Side-chain changes in a nanobody designed against an MmcQ/YjbR family protein

The target was an MmcQ/YjbR family DNA-binding protein from Enterobacterales: MTNSDLLTYCMSKPGAEQSVHSDWKATQIKSNGVLFAMVHEVKGRPAVSLKSTPALAELLREEHNDIFPSQHLNKSHWSTLYLDGSLKDSQIYYLVDASFDQIATVK

The starting binder was a nanobody (VHH): QLQLVESGGGLVQAGGSMRLSCAASRNDIFIYSGWHRQAPGKQRELVAKILAGETSYADSVKGRFTISRDNTKNTVYLQMNSLKVEDTAVYYCAALGVYSESFYWGQGTQVTVSS

Co-folded model of the target and the binder:
Amino acid sequence: MTNSDLLTYCMSKPGAEQSVHSDWKATQIKSNGVLFAMVHEVKGRPAVSLKSTPALAELLREEHNDIFPSQHLNKSHWSTLYLDGSLKDSQIYYLVDASFDQIATVK
Amino acid sequence: QLQLVESGGGLVQAGGSMRLSCAASRNDIFIYSGWHRQAPGKQRELVAKILAGETSYADSVKGRFTISRDNTKNTVYLQMNSLKVEDTAVYYCAALGVYSESFYWGQGTQVTVSS
């Protein structure tokens, strides 16, 4: 999928707002002030950083060689994955949903 | 406390079929659901899994076994067809939810395939 496809999906989440982090050259997507996705590039490839428990992060990194700890965010809870990598689009959407659910203390 | 309870095991003739069930005690969002097995004197091995909506199988069972999930019943199934004596083992279900700090495991159900 493209960065535009992913941004559209993330922005469909309740309360989603985006902003640019200029130092990291990344688009942050937050719901009610809480970050759940960060869209950027790694080595010229489209990528997203998503939140999970450490147990899920370890599972994903063991199953996919192209999933790795975030450079900028907490490494035990945040993993970076390529949008053009080993995951299918359906799996990427599933992981966005999982990241949003981590922060879904809904107001 | 989340608990996983396996059922459906028992004795079956080679070439037969059997369906295992794994019921979760509450409705969680599971990113991982899987079946593992342990034969006497051997290490536990993965049989089939669902990870982020995608299924995969051990080579030894591919084409004979099917994993599925019914989210309305919080239940994962293993349909086992064309059973072989080599499939004799204790079968364990495992799950990891999006909020889980560790994997959950069932107590196991015995499957015995006689020739």

The site was largely helical, with target Leu56, Leu59 and Tyr94 offering hydrophobic surface and target Glu63, Lys88 and Gln91 offering polar partners. All three nanobody binding loops, CDR1 to CDR3, touched the target. Residues are numbered sequentially along each chain, without an antibody scheme, and belong to the binder unless assigned to the target. Every structure, and every gain, loss or lack of effect, was a computational estimate rather than a measurement. Each variant was made from, and compared with, the best design so far, termed the parent sequence.

The first variant, p.Phe30Leu + p.Leu51Phe + p.Tyr99Ser, reduced predicted binding. Residue 30 in CDR1 kept its backbone hydrogen bond to target Tyr94, and Phe51 in CDR2 added contact with target Leu60. In CDR3, Ser99 exchanged the tyrosine's contacts with target Asp101 and Gln102 for a hydrogen bond to that glutamine. No single mutation could be blamed.

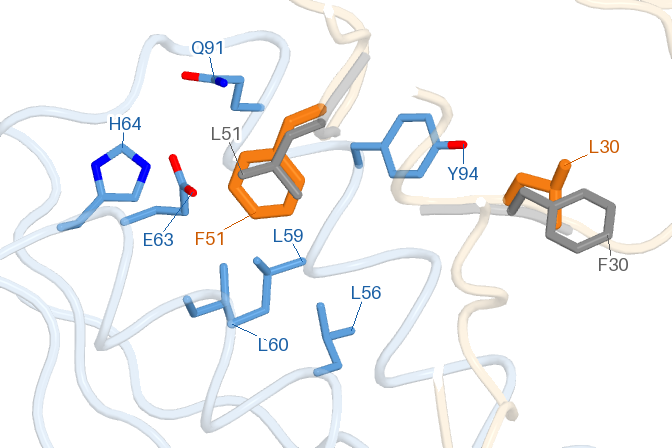
The mutations p.Leu51Phe and p.Phe30Leu, with old side chains in gray, new ones in orange, and target residues including Leu60, Glu63 and Tyr94 in blue. Each close-up shows one of several predicted models, with close polar atoms joined by dashes; the text counts only contacts that most of the models share.

With p.Ile31Phe + p.Tyr99Trp + p.Ser102Phe, the modelled interface deteriorated sharply. The nanobody could no longer be placed reliably. Ile31 in CDR1 had rested against target Leu56 and Tyr94, where a ring may have been too bulky, although both CDR3 mutations also added volume.

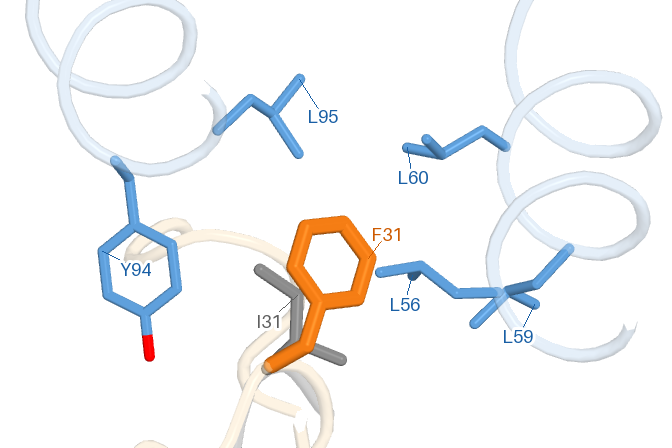
The site of p.Ile31Phe, with target Leu56, Tyr94 and Leu95.

Alone, p.Tyr99Ser was predicted to be harmless, and the parent sequence was retained. A hydrogen bond to target Gln102 replaced the ring's packing and the bond to the backbone of target Asp101. The tyrosine thus appeared dispensable, suggesting that the first variant had suffered from its other mutations or from the combination.

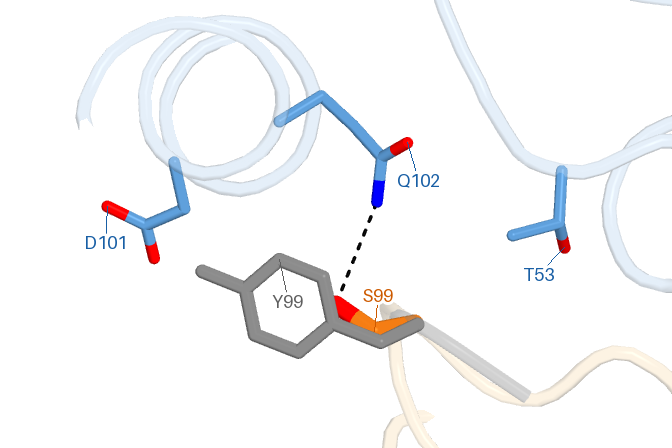
The mutation p.Tyr99Ser, with target Asp101 and Gln102.

The mutation p.Ile31Val improved predicted binding and was carried forward. One carbon smaller, valine stayed against target Leu56 but lost target Tyr94. Elsewhere, Ile29 reached target Asp101, Ala52 reached target Leu95, and Val98 traded its backbone hydrogen bond to target Gln102 for packing. The smaller side chain may have let the loops settle more comfortably.

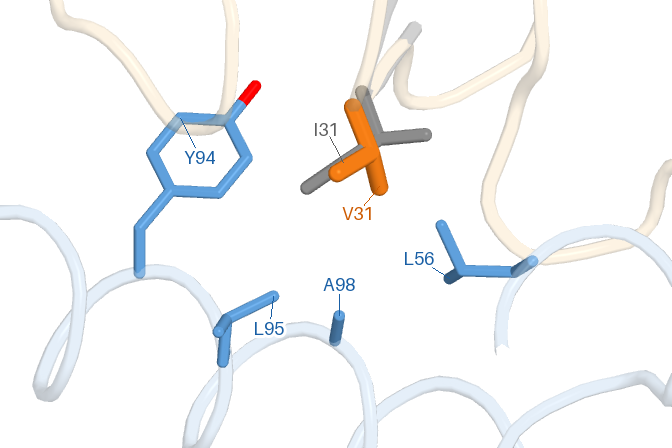
The mutation p.Ile31Val, with target Leu56, Tyr94 and Leu95.

The pair p.Leu51Gln + p.Ser100Gln was predicted to destabilize the complex greatly, and no dependable binding geometry emerged. Leu51 had lain against target Glu63, and the backbone of Ser100 in CDR3 had bonded to target Thr53. A polar amide may be a poor substitute for leucine here, but the two effects were not separated.

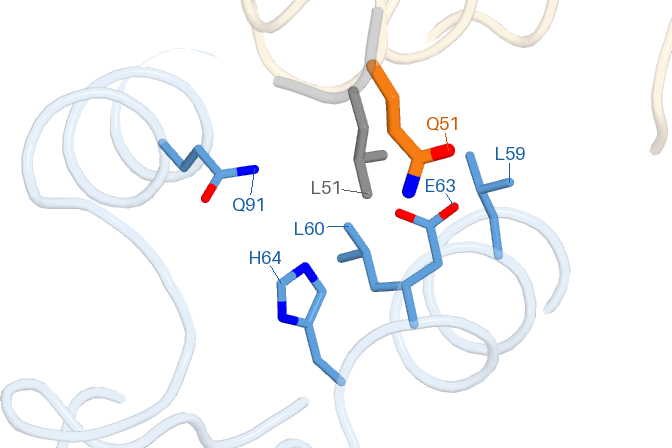
The site of p.Leu51Gln, with target Leu60, Glu63 and Gln91.

Predicted binding was much reduced by p.Glu54Arg in CDR2. Glutamate had formed a salt bridge with target Lys88 and a hydrogen bond with target Ser90. Arginine still touched target Lys88 and Gln91, but lost both polar interactions and brought positive charge beside the lysine, which probably explained the penalty.

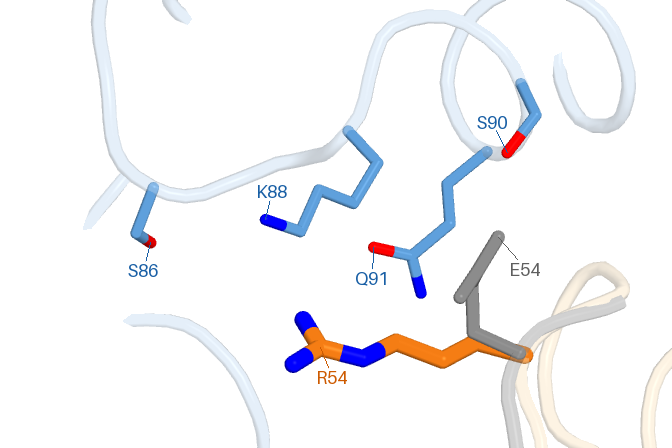
The mutation p.Glu54Arg, with target Lys88, Ser90 and Gln91.

In CDR3, p.Val98Tyr was predicted to be very harmful. Valine had fitted against target Ala98, Asp101 and Gln102. Tyrosine reached target Tyr94 and regained the backbone bond to target Gln102, while Ile29 lost target Asp101. These contacts did not explain so large a decline, though the ring may have crowded the loops.

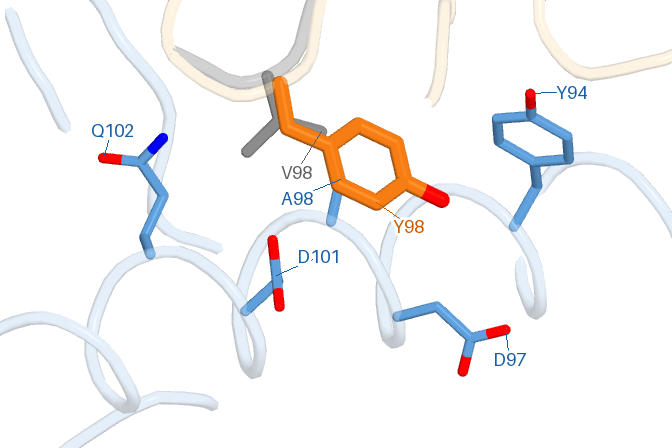
The mutation p.Val98Tyr, with target Tyr94, Ala98 and Asp101.

With p.Leu51Phe + p.Thr55Pro, both in CDR2, the modelled interface improved, and this variant became the parent sequence. Phe51 kept the contact with target Glu63 and the backbone bond to target Gln91 while extending to target Leu60. Binder Tyr32 also met target Glu63. Residue 55 made no lasting contact in either form. The ring may have covered more hydrophobic surface and proline may have stiffened the loop, but neither was tested alone.

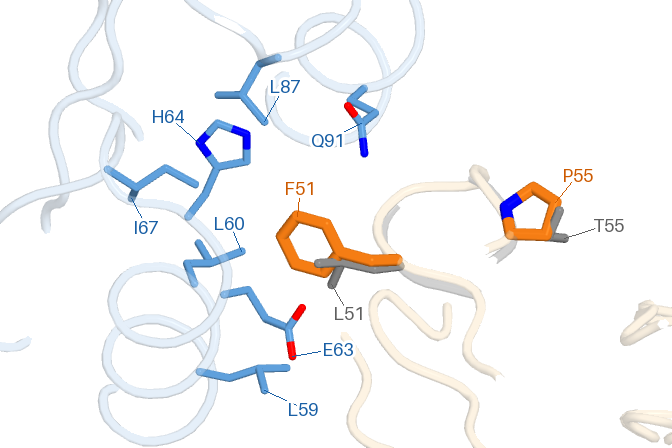
The mutations p.Leu51Phe and p.Thr55Pro, with target Leu60, Glu63 and Gln91.

The CDR3 mutation p.Phe103Tyr left predicted binding essentially unchanged and was not kept. Either ring lay against target Leu59, and the added hydroxyl found no hydrogen-bonding partner on the target.

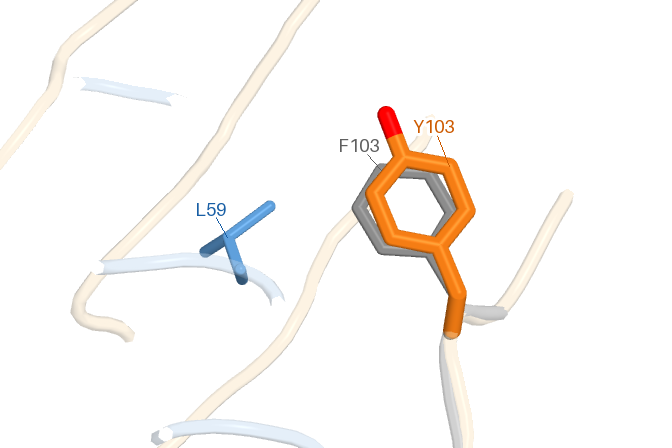
The mutation p.Phe103Tyr, with target Leu59.

The variant p.Phe30Leu + p.Leu96Phe + p.Tyr99Ser was predicted to be harmless, without displacing the parent sequence. Leu30 preserved the bond to target Tyr94, as a backbone interaction can, and Phe96 in CDR3 covered target Ala55, Leu56 and Leu59 as leucine had. Ser99 made no stable contact and Ser100 lost its bond to target Thr53, perhaps offset by Ile29 meeting target Tyr94.

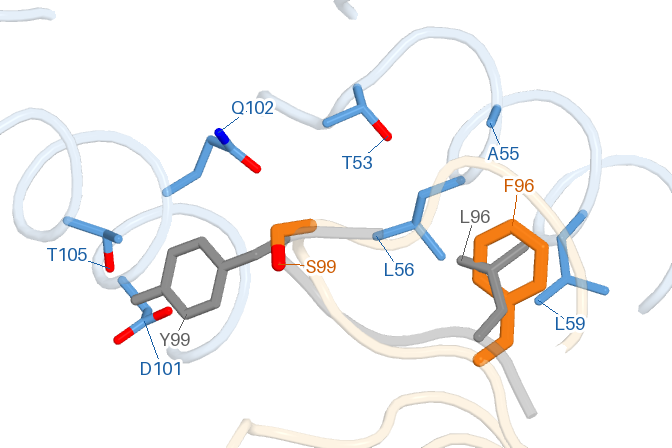
The mutations p.Leu96Phe and p.Tyr99Ser, with target Leu56, Leu59 and Asp101.

For p.Leu96Phe + p.Ser102Gly, predicted binding was about the same, and neither mutation was adopted. Phe96 again occupied the leucine's patch, while residue 102 only grazed target Ala55 as serine or glycine, so its side chain probably contributed little.

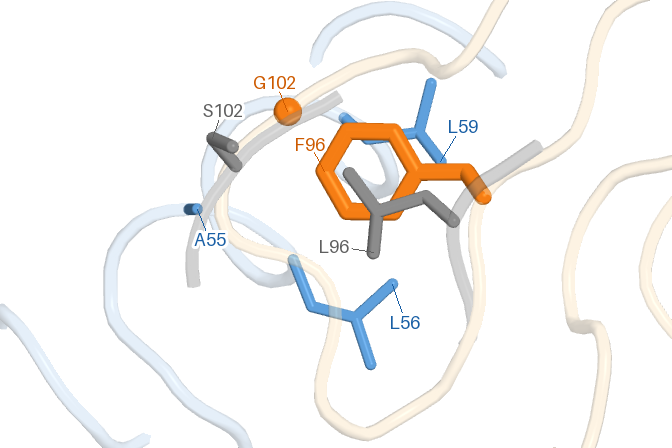
The mutations p.Leu96Phe and p.Ser102Gly, with target Ala55, Leu56 and Leu59.

Combining p.Ala52Phe + p.Glu54Ser was predicted to destabilize the complex severely. Ala52 in CDR2 had nestled against target Gln91, Tyr94 and Leu95. Phenylalanine added target Leu60, but Phe30 lost its backbone bond to target Tyr94, and Ser54 gave up the glutamate's contacts, including the salt bridge. Crowding, lost charge pairing or both could have been responsible.

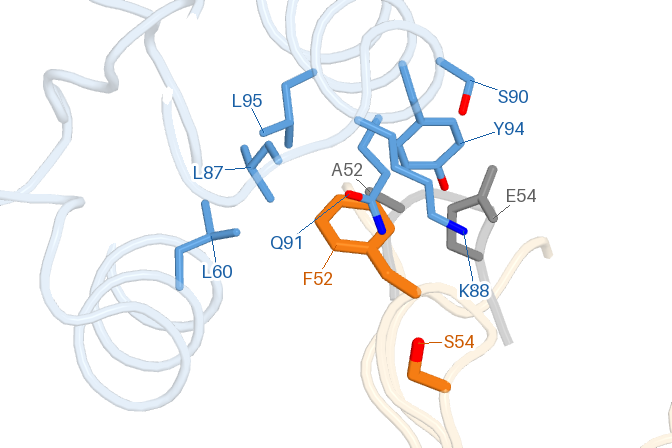
The mutations p.Ala52Phe and p.Glu54Ser, with target Lys88, Gln91, Tyr94 and Leu95.

The modelled interface deteriorated greatly with p.Ala52Leu + p.Leu96Tyr + p.Gly97Val. Leu52 added contact with target Leu60, Tyr96 hydrogen-bonded to the backbone of target Ala55, and Val97 lost the glycine's faint contact with target Leu56. Binder Tyr32 came away from target Leu59 and Glu63. Bulk at position 52 was again a plausible cause, though not an isolated one.

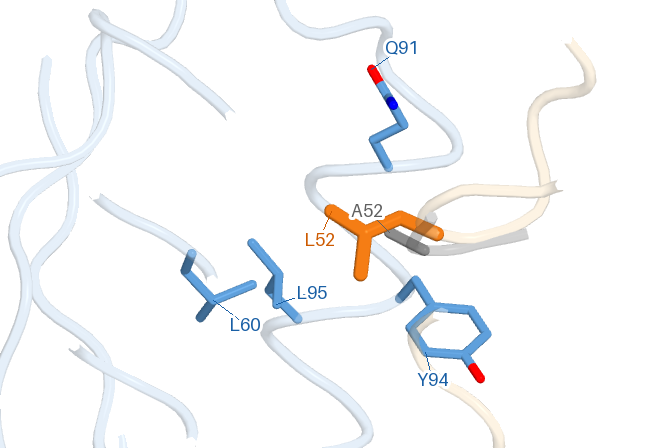
The mutation p.Ala52Leu, with target Leu60, Gln91, Tyr94 and Leu95.

The variant p.Phe51Ser + p.Glu54Asp + p.Leu96Tyr was predicted to be highly harmful and yielded no trustworthy arrangement of the complex. Serine removed the ring that had covered target Leu60, and the shorter aspartate may have reached target Lys88 less easily. Tyrosine also brought a hydroxyl to a hydrophobic patch. Their separate effects remained unknown.

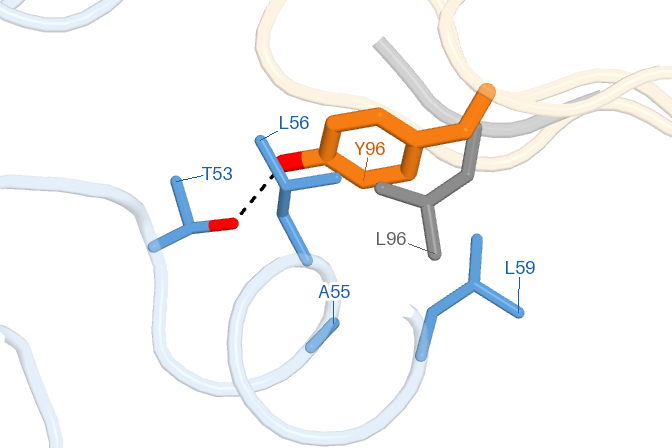
The site of p.Leu96Tyr, with target Ala55, Leu56 and Leu59.

The variant p.Leu96Phe + p.Tyr99Ser + p.Phe103Met was predicted to stabilize the complex and became the parent sequence. Phe96 retained the leucine's partners, Ser99 disengaged, and Met103 only brushed target Leu59. Meanwhile, Ile29 gained target Tyr94 and Phe51 gained target Ile67. The first two mutations had been neutral alongside p.Phe30Leu, so flexible methionine may have helped accommodate Phe96, although p.Phe103Met was never tested alone.

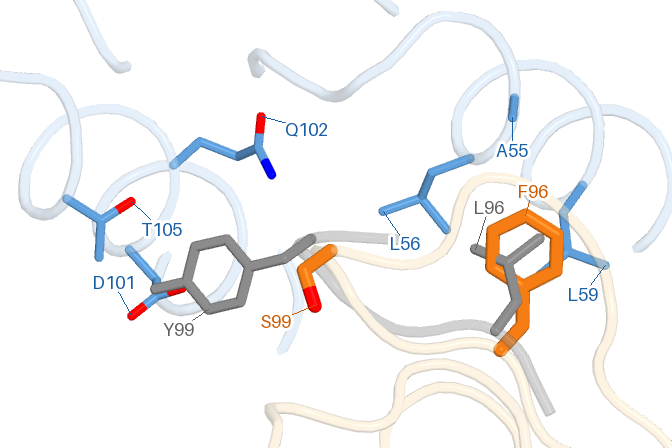
The mutations p.Leu96Phe and p.Tyr99Ser, with target Ala55, Leu59, Asp101 and Thr105.

With p.Ile29Leu + p.Phe51Tyr + p.Glu101Asp, predicted binding was effectively unchanged, and the parent sequence stood. Leu29 in CDR1 shifted from target Asp101 to target Asp97 and Ala98, and binder Asp101 in CDR3 bonded to target Thr53. Tyr51 gained a hydrogen bond to target His64 but lost target Ile67 and the backbone bond to target Gln91. Gains and losses may have cancelled.

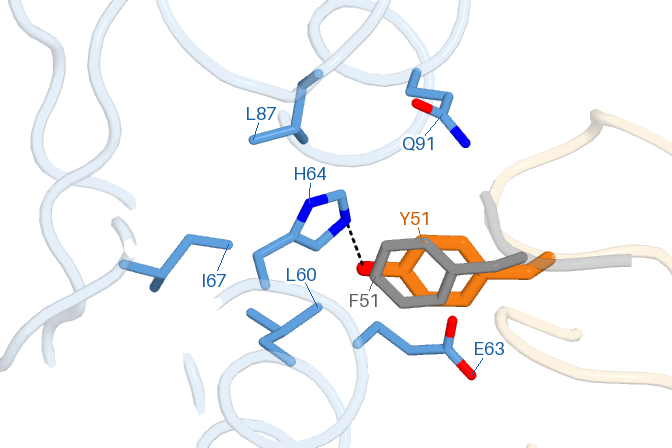
The mutation p.Phe51Tyr, with target His64, Ile67 and Gln91.

The best design carried p.Ile31Val + p.Leu51Phe + p.Thr55Pro + p.Leu96Phe + p.Tyr99Ser + p.Phe103Met, and its predicted binding was greatly improved over the start, with a confidently modelled interface: QLQLVESGGGLVQAGGSMRLSCAASRNDIFVYSGWHRQAPGKQRELVAKIFAGEPSYADSVKGRFTISRDNTKNTVYLQMNSLKVEDTAVYYCAAFGVSSESMYWGQGTQVTVSS

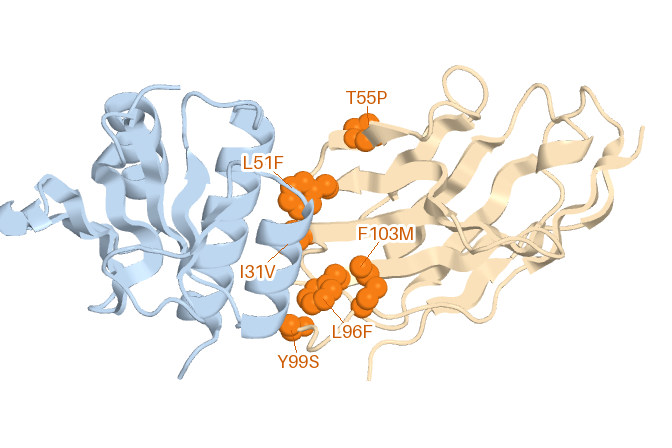
The whole final complex, with the target in pale blue, the binder in pale orange, and side chains that differ from the start as orange spheres.

Overall, the predictions favored closely fitted hydrophobic side chains supported by complementary charges. Val31 and Phe96 covered the region around target Leu56, Phe51 (introduced with Pro55) reached target Leu60 and Ile67, and compact Ala52 and Val98 lay against the helix bearing target Tyr94 and Ala98. Lys49 paired with target Glu63 and Glu54 with target Lys88, while the backbones of residues 30, 51 and 98 supplied hydrogen bonds. Position 51 also accepted tyrosine, and positions 99 and 103 did not require rings. The predictions argued most directly against a positive charge at 54 and a large aromatic at 98. On the weaker evidence of combined mutations, they also disfavored bulk at 31 or 52, glutamine or serine at 51, a shorter side chain at 54, and tyrosine at 96.